The starting design was a 67-residue, three-helix minibinder against placenta-specific protein 8 from Brachionus.

Target sequence: MAVVYHQPNPGEFRHSLFGCCDNCSDCLCAYFCPNCYSYCASQDAGEGTLMSCIHCFLFPCTLCCLRNAVRGKRGIEGGCCKDFCISYLCPCCAIIQIRREFND

Starting design: SPAEQEAIFEQQLREIREVFKDRVSQEDIDEVIRNLRRVFAAFEGSEAARQDILDRIAAMLEFFRNN

Folding the sequences together gives this model.
Amino acid sequence: MAVVYHQPNPGEFRHSLFGCCDNCSDCLCAYFCPNCYSYCASQDAGEGTLMSCIHCFLFPCTLCCLRNAVRGKRGIEGGCCKDFCISYLCPCCAIIQIRREFND
Amino acid sequence: SPAEQEAIFEQQLREIREVFKDRVSQEDIDEVIRNLRRVFAAFEGSEAARQDILDRIAAMLEFFRNN
């Protein structure tokens, strides 16, 4: 099935990286339950269940891989080095940004 | 001991295939192994970061062996 996905900002995430604190619930969940939150984000992105478990157990080490996969699915511009740096330096914000990409 | 860490990592990848061969498709296992190799390579030069990755993989394997 060919579905044209409507993006308000083509080539970019729908929500800014530093907008992660706009929703207190998301901030608290990402801060206290990042492993489970990353599992859910991986499932939202359509990754297989084993890969989602990997993101859960290895958070934040594999977060760059998840971010790269999401960028590929949504046509979001970026690079592997940026994915790694963002995931390493601000993993909570990165995982919230990914989750909001699929859940608005 | 970077050589020791690489040997342990390769052993853990073999264990992932063994533990999950009857639970998930070979395609899913191959994707996981490919991503783990990319992450492990990205932390070359940091024994502390690589040790953390090895410890986390070990914990995951122990969880699924018991469940």

The binder's second and third helices lay against a largely helical, hydrophobic stretch of the target from Leu50 to Cys65, and also reached the target's Phe84. The first helix and the following loop met the target's Leu50. All structures and outcomes here were computed, so they are plausible predictions that no experiment has checked. Each mutant was made from the best binder so far, the incumbent, and compared with it.

## Mutant 1: position 52

Asp52, which grazed the target's Cys61, was changed to Glu. Predicted affinity held level, and the starting design remained the incumbent. The longer acid still only brushed Cys61. Elsewhere, the binder's Ala42 settled against the target's Phe84 and its Phe43 against the target's Tyr88, without evident benefit.

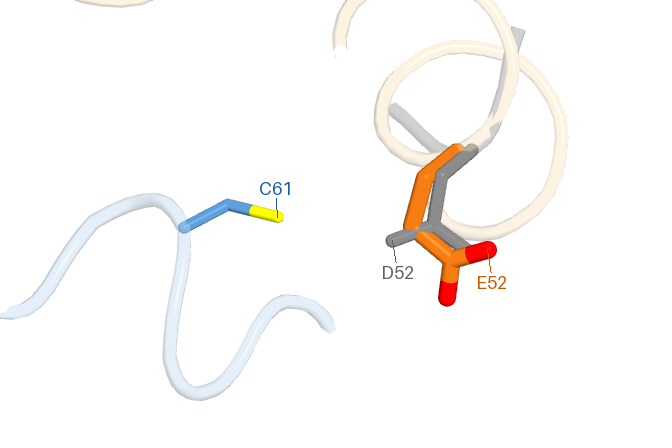
Asp52 to Glu beside Cys61, with the old side chain gray, the new one orange and target residues blue. Each close-up shows one of several predicted models, with close polar atoms joined by dashes; the description keeps to bonds found in a majority of the models.

## Mutant 2: position 42

Ala42 to Gly removed a methyl group that lightly touched the target's Phe84. Predicted binding was unchanged, and the mutation was dropped. Glycine kept a faint contact, suggesting that the methyl contributed little.

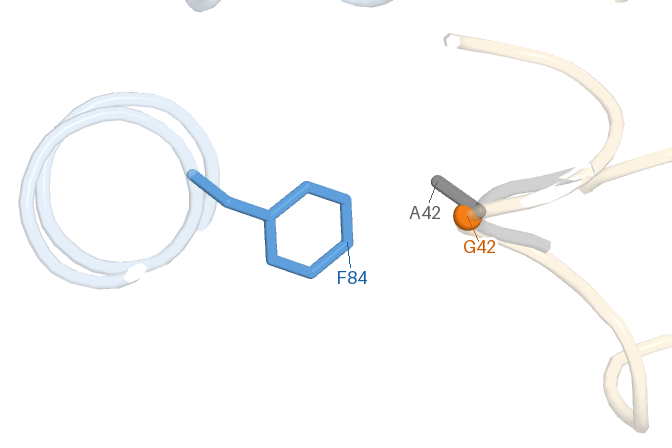
Ala42 to Gly near the target's Phe84.

## Mutant 3: positions 36 and 43

Leu36 to Arg and Phe43 to Ile altered residues resting on the target's Ile54 and Phe84, respectively. The pair was predicted to impair binding severely, and no reliable bound arrangement emerged. A charge among hydrophobic side chains could have been responsible, as could the loss of an aromatic partner for Phe84.

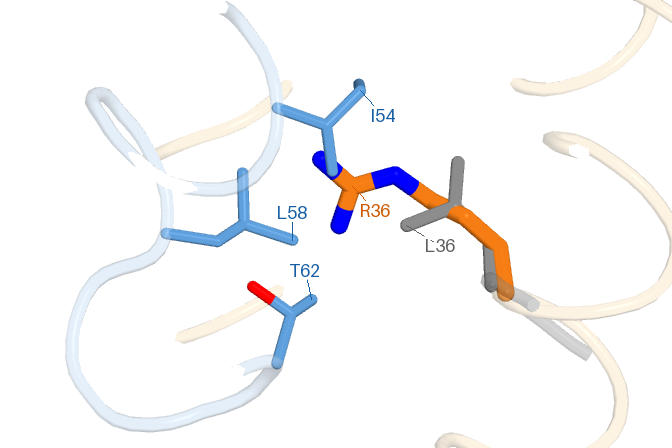
Leu36 to Arg, overlaid on the incumbent's pose, with the target's Ile54, Leu58 and Thr62.

## Mutant 4: position 35

Asn35, lying against the target's Met51 and Cys65, became Leu. Predicted affinity rose, and this mutant became the incumbent. Leucine kept both partners and added the target's Thr62, while the binder's Glu31 came to rest on Met51. Leucine is close to asparagine in size but has no amide to strip of water, which probably suited these nonpolar, sulfur-containing neighbors.

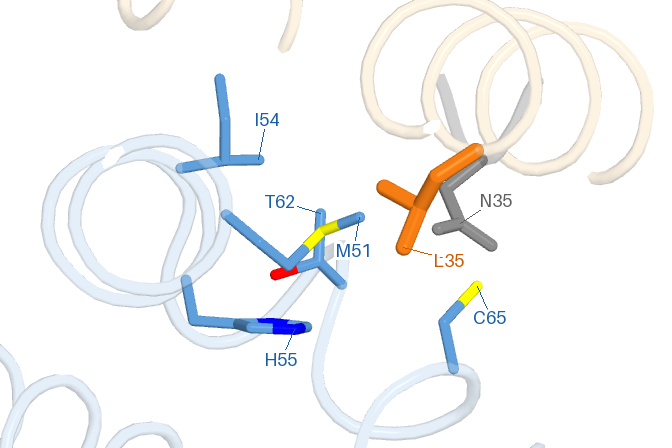
Asn35 to Leu among the target's Met51, Ile54, His55, Thr62 and Cys65.

## Mutant 5: positions 31 and 52

Glu31 to Leu replaced a residue lying on the target's Met51, and Asp52 to Gly one that skimmed the target's Cys61. The incumbent stayed, as predicted affinity hardly moved. Leu31 only grazed Met51, and Gly52 had no lasting contact. The binder's Arg56 gained contact with Cys61 but lost its hydrogen bond to the target's Phe57 backbone. Neither acid appeared essential.

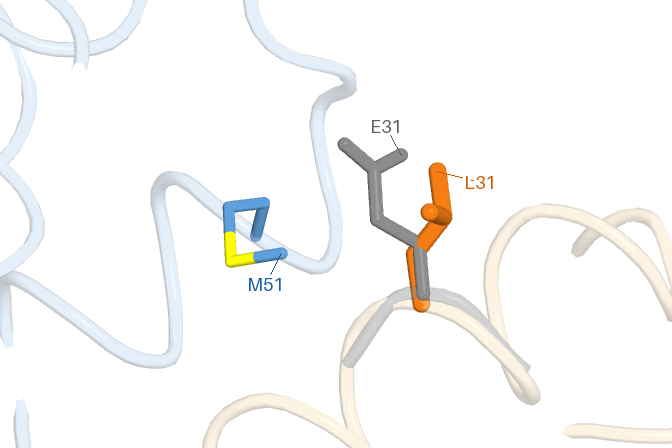
Glu31 to Leu next to the target's Met51.

## Mutant 6: positions 28, 31 and 39

This mutant combined Asp28 to Gly, Glu31 to Arg and Val39 to Asp. Asp28 had brushed the target's Leu50, Glu31 had lain on its Met51, and Val39 on its Cys61 and Thr62. Predicted affinity fell steeply, and the model could not place the binder with confidence. Burying an acid at position 39 was a likely cause, though glycine could also have loosened the helix.

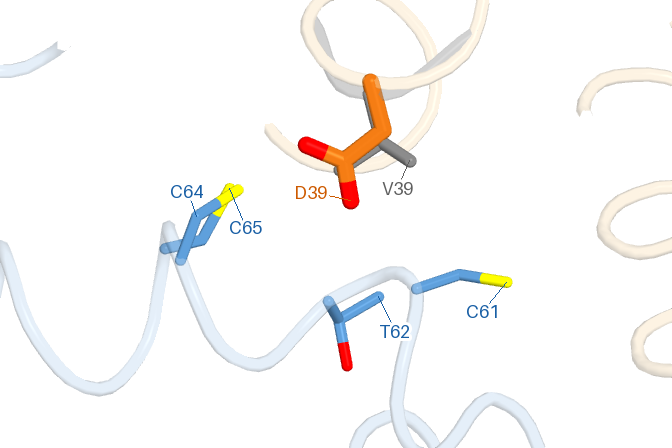
Val39 to Asp, overlaid on the incumbent's pose, with the target's Cys61, Thr62, Cys64 and Cys65.

## Mutant 7: positions 28, 31 and 59

Asp28 to Glu, Glu31 to Val and Ala59 to Arg came together. The old residues had, in turn, grazed the target's Leu50, rested on its Met51 and grazed its Phe57. The set was expected neither to help nor to hurt, and was not kept. Glu28 lay against the target's Gly48 and Leu50 and hydrogen-bonded to the backbone of Thr49, Leu50 and Met51. Val31 and Arg59 made only glancing contacts, and the binder's Val39 left the target's Thr62. Those losses, or competition from water, may have offset the new bonds.

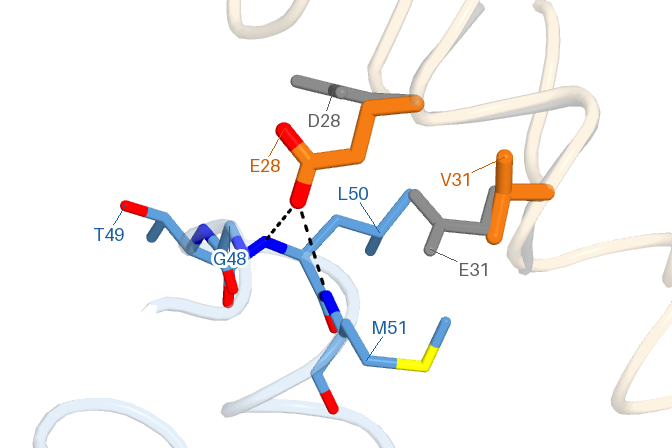
Asp28 to Glu and Glu31 to Val beside the target's Gly48, Thr49, Leu50 and Met51.

## Mutant 8: position 56

Arg56 was changed to Leu. The arginine had lain against the target's Phe57 and Leu58 and hydrogen-bonded to the backbone of its Phe57 and Phe59. The mutation was predicted to impair binding and was discarded. Leucine kept only the Leu58 contact. Arginine probably fitted because it offers both a nonpolar stem and a tip that donates hydrogen bonds.

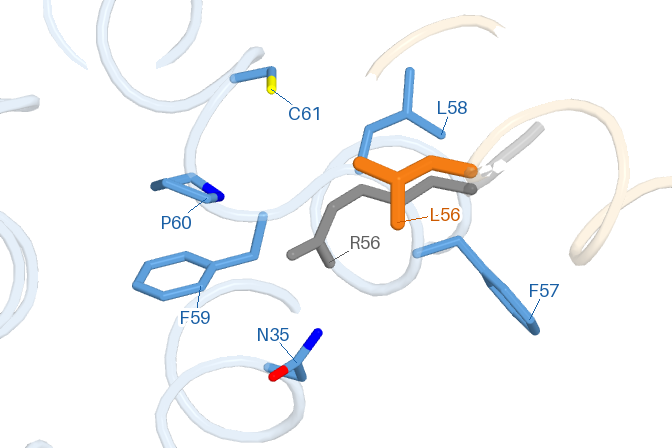
Arg56 to Leu with the target's Asn35 and Phe57 through Cys61.

## Mutant 9: positions 32 and 63

Val32 to His replaced a residue nestled among the target's Leu50, Met51 and Ile54, while Phe63 to Met replaced a ring on its Phe57. A large drop in predicted affinity followed, with no dependable docked structure. Histidine may have been too bulky and polar for valine's niche, but the lost ring could also have mattered.

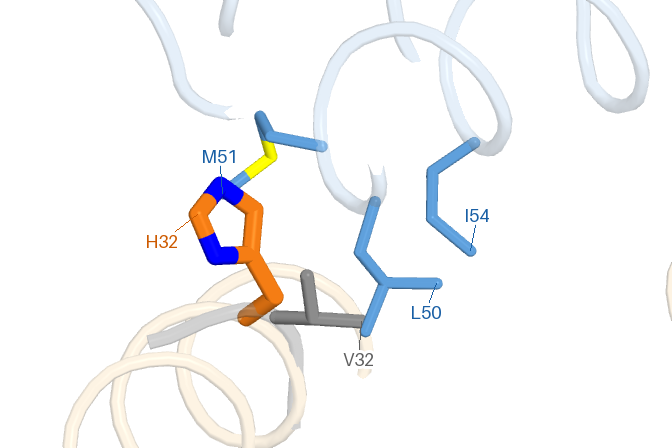
Val32 to His, overlaid on the incumbent's pose, with the target's Leu50, Met51 and Ile54.

## Mutant 10: positions 53 and 56

Ile53, which sat on the target's Cys61, became Asn, and Arg56, which engaged the target's Phe57 through Phe59, became Val. Together they were expected to hurt badly, and the binder's placement became uncertain. Valine could not supply arginine's hydrogen bonds, and both new residues are relatively poor helix formers, which may have compounded the loss.

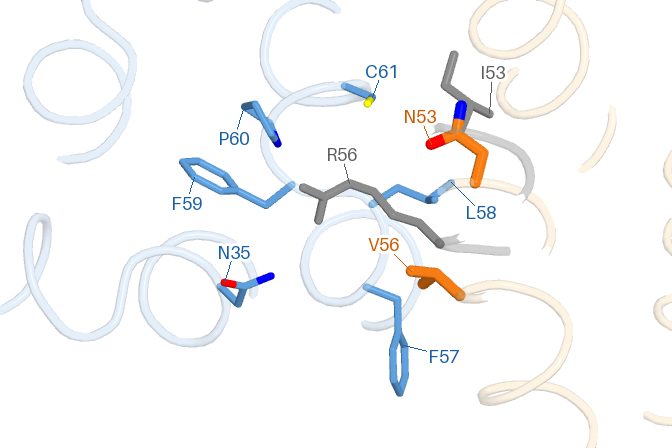
Arg56 to Val and Ile53 to Asn with the target's Asn35 and Phe57 through Cys61.

## Mutant 11: positions 32 and 56

Val32 to Asn was paired with Arg56 to Ser. The valine had contacted the target's Leu50, Met51 and Ile54, and the arginine its Phe57 through Phe59. Predicted affinity fell sharply, leaving no trustworthy complex. A polar group in the hydrophobic niche and a serine too short to replace arginine were both plausible causes.

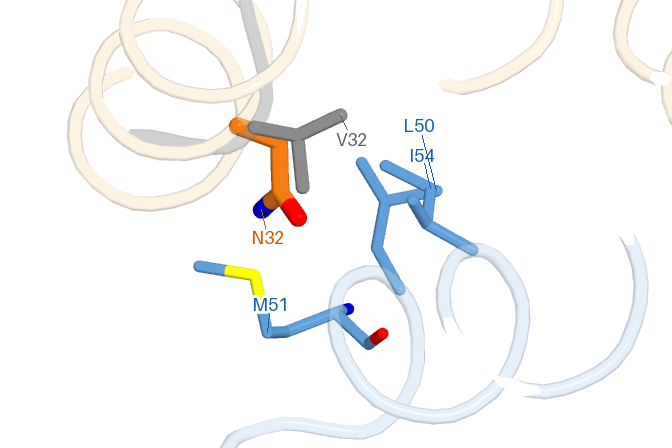
Val32 to Asn among the target's Leu50, Met51 and Ile54.

## Mutant 12: positions 3 and 38

Ala3 to Ser and Arg38 to Lys involved residues with no persistent hold on the target. Predicted binding stayed much the same, and neither was kept. The replacements also made no stable contact, consistent with mild changes outside the interface.

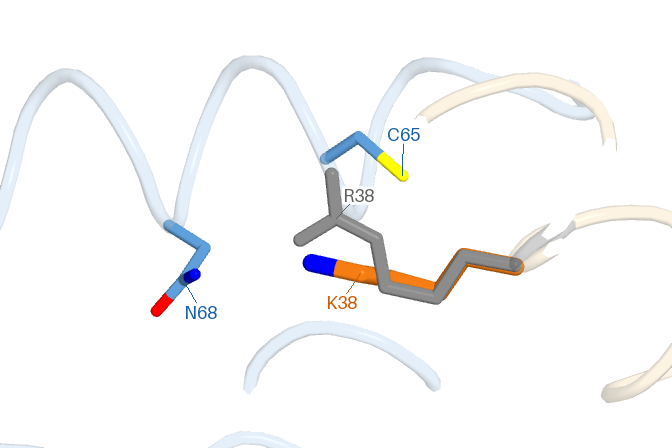
Arg38 to Lys near the target's Cys65 and Asn68.

## Mutant 13: positions 3, 24 and 31

Here Ala3 to Pro joined Val24 to Ala and Glu31 to Lys. Ala3 had been clear of the target, while Val24 lay on the target's Leu50 and Glu31 on its Met51. The combination was predicted to improve binding and became the incumbent. Pro3 remained clear, Ala24 still met Leu50, and Lys31 only brushed Met51. The binder's Leu36 eased away from the target's Ile54, and Arg56 lost its hydrogen bond to the target's Phe57. These contacts did not explain the gain, and no single mutation could be credited.

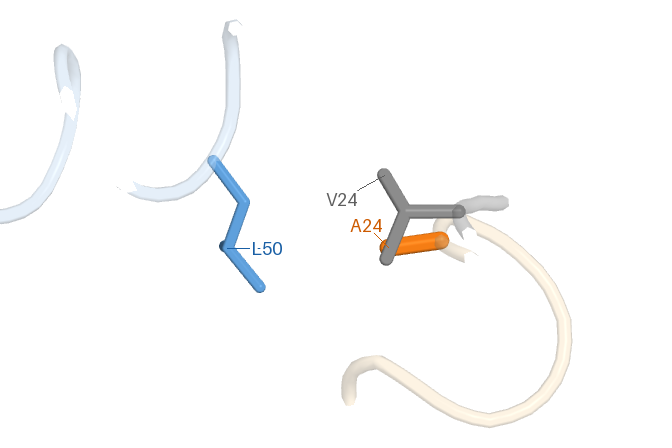
Val24 to Ala beside the target's Leu50.

## Mutant 14: positions 20, 60 and 64

Phe20 to Val, Met60 to Gly and Phe64 to Val each shortened a side chain. Phe20 had touched the target's Leu50, Met60 its Ile54 and Phe57, and Phe64 its Cys53 and Phe57. Predicted affinity dropped far below the incumbent's. Val20 still reached Leu50, but Gly60 only skimmed Phe57 and Val64 lost steady contact. Uncovering this hydrophobic patch probably hurt, and glycine may also have weakened the third helix.

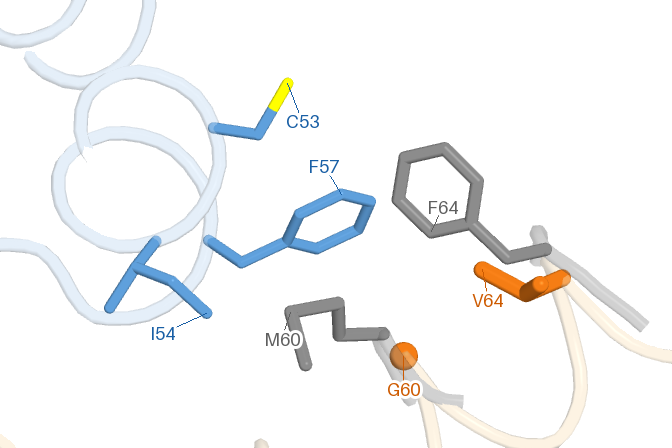
Met60 to Gly and Phe64 to Val with the target's Cys53, Ile54 and Phe57.

## Mutant 15: position 46

Ser46, a loop residue without a steady target partner, became Asn. This made no appreciable difference to predicted affinity, so the incumbent stood. Asn46 found no partner either, which likely explained the result. The binder's Arg56 regained its hydrogen bond to the target's Phe57, while Phe64 slipped off that residue.

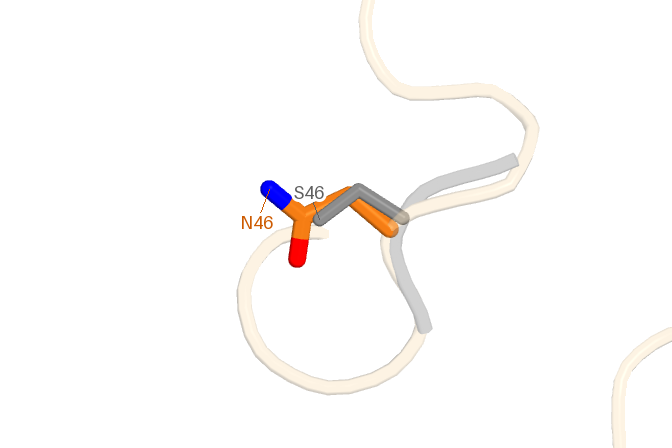
Ser46 to Asn, with no target residue near enough to draw.

## Mutant 16: positions 46 and 53

Ser46 to Asn, at the unengaged loop position, was combined with Ile53 to Glu, which replaced a side chain on the target's Cys61. Predicted affinity rose, and both mutations entered the incumbent. Asn46 now hydrogen-bonded to the target's Tyr88, Glu53 lightly touched its Leu58 and Cys61, and the binder's Phe64 left the target's Cys53. Because Asn46 alone had been neutral, the gain appeared to need Glu53, by itself or in partnership. It may have let the loop settle closer to Tyr88.

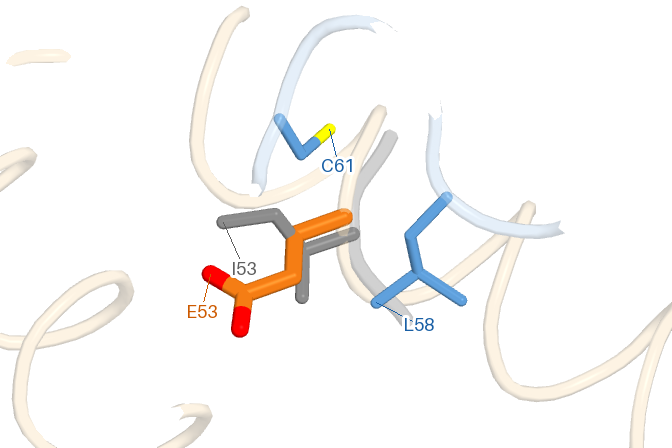
Ile53 to Glu near the target's Leu58 and Cys61.

## Mutant 17: positions 36, 52 and 64

The mutations were Leu36 to Ala, Asp52 to Val and Phe64 to Ile. Leu36 had grazed the target's Ile54, Leu58 and Thr62, Asp52 had grazed its Pro60 and Cys61, and Phe64 had rested on its Phe57. The trio was predicted to impair binding greatly, and no convincing pose was found. Position 52 had tolerated other changes, so suspicion fell more on the lost ring and on Leu36, which may also have supported the binder's core.

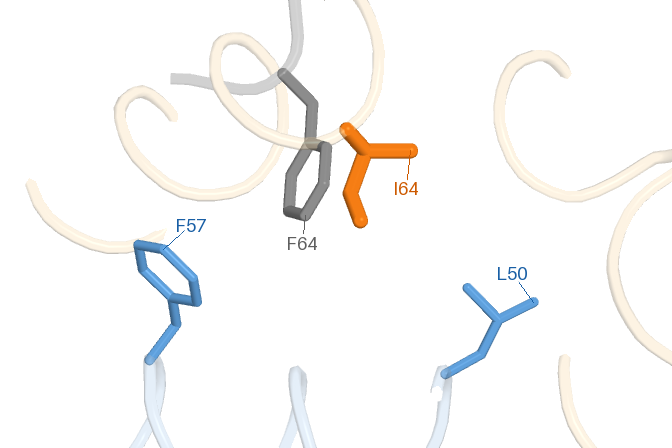
Phe64 to Ile with the target's Leu50 and Phe57.

## Mutant 18: positions 24 and 38

Ala24, in contact with the target's Leu50, became Pro, and Arg38, just touching its Cys65, became Ile. The pair was expected to hurt considerably and was rejected. Neither new residue held the target. The binder's Val39 left the target's Cys61 and Thr62, and Ala42 left its Phe84. Meanwhile Leu36, Phe43 and Arg56 gained contacts with the target's Ile54, Cys61 and Phe57 backbone, respectively. This suggested a shifted fit, perhaps because proline reshaped the loop.

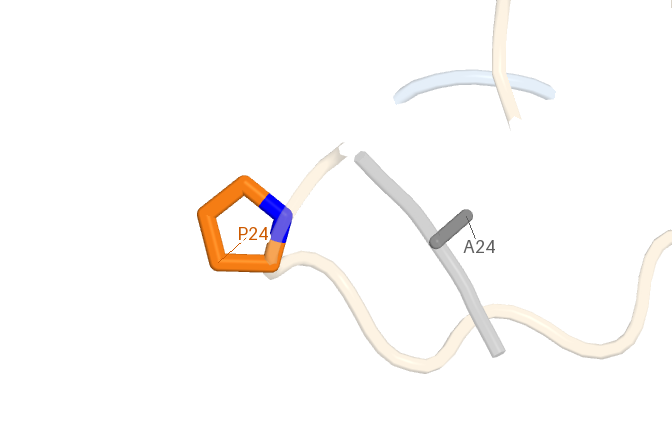
Ala24 to Pro, with the old binder overlaid on the new pose and no target residue near enough to draw.

## Mutant 19: position 56

Arg56 to Gly removed a side chain that lay on the target's Leu58 and Phe59 and hydrogen-bonded to the Phe59 backbone. Predicted affinity fell, and the incumbent was retained. Glycine only brushed the target's Phe57 and Leu58. The binder's Leu36 and Phe43 picked up the target's Ile54 and Cys61, respectively, but Phe64 lost Phe57. As with leucine, the missing backbone bond was a likely cause.

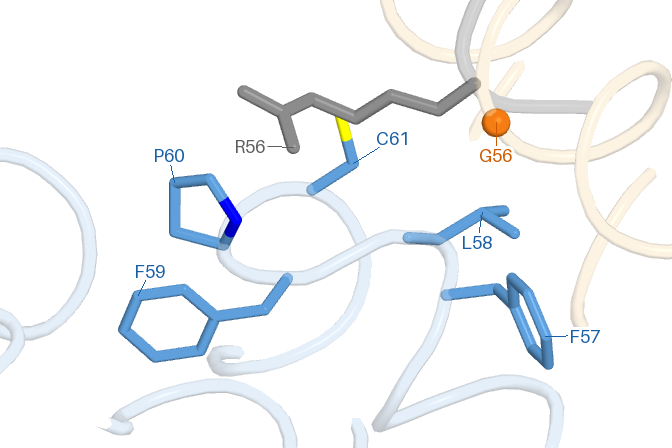
Arg56 to Gly with the target's Phe57 through Cys61.

## What the target wants

The best design was mutant 16, with a confidently modelled interface and predicted binding far better than the start's. It carried Ala3 to Pro, Val24 to Ala, Glu31 to Lys, Asn35 to Leu, Ser46 to Asn and Ile53 to Glu.

Final design: SPPEQEAIFEQQLREIREVFKDRASQEDIDKVIRLLRRVFAAFEGNEAARQDELDRIAAMLEFFRNN

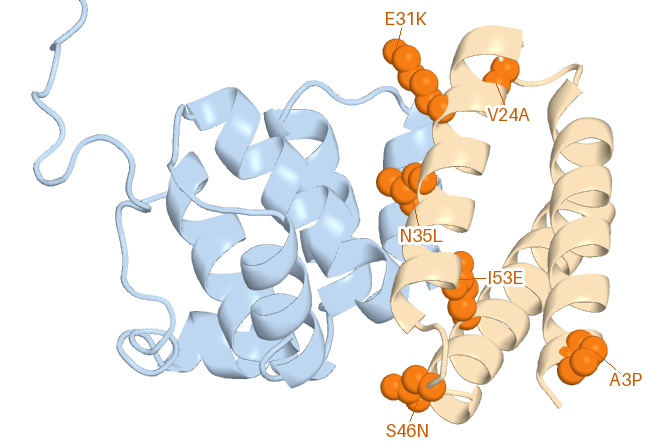
The final complex, with the target pale blue, the binder pale orange and side chains that differ from the start as orange spheres.

The predictions favored a mostly hydrophobic binder face. Phe20, Ala24 and Val32 gathered around the target's Leu50, while Leu35 and Val39 covered its Met51, Cys61, Thr62 and Cys65. Ile57 met the target's Leu58, the large side chains of Met60, Phe63 and Phe64 met its Phe57, and Phe43 met its Phe84 and Tyr88. Among polar residues, the predictions favored Arg56 reaching the target's Phe59 backbone, and Asn46 bonding to Tyr88 when accompanied by Glu53. Binder positions 3, 31 and 52 tolerated varied side chains.

The clearest thing to avoid was replacing Arg56. The predictions also disfavored polar or charged residues at binder positions 32, 36 and 39, smaller side chains at 36, 43, 60 and 64, and proline at 24, although each of these was tested only alongside other mutations.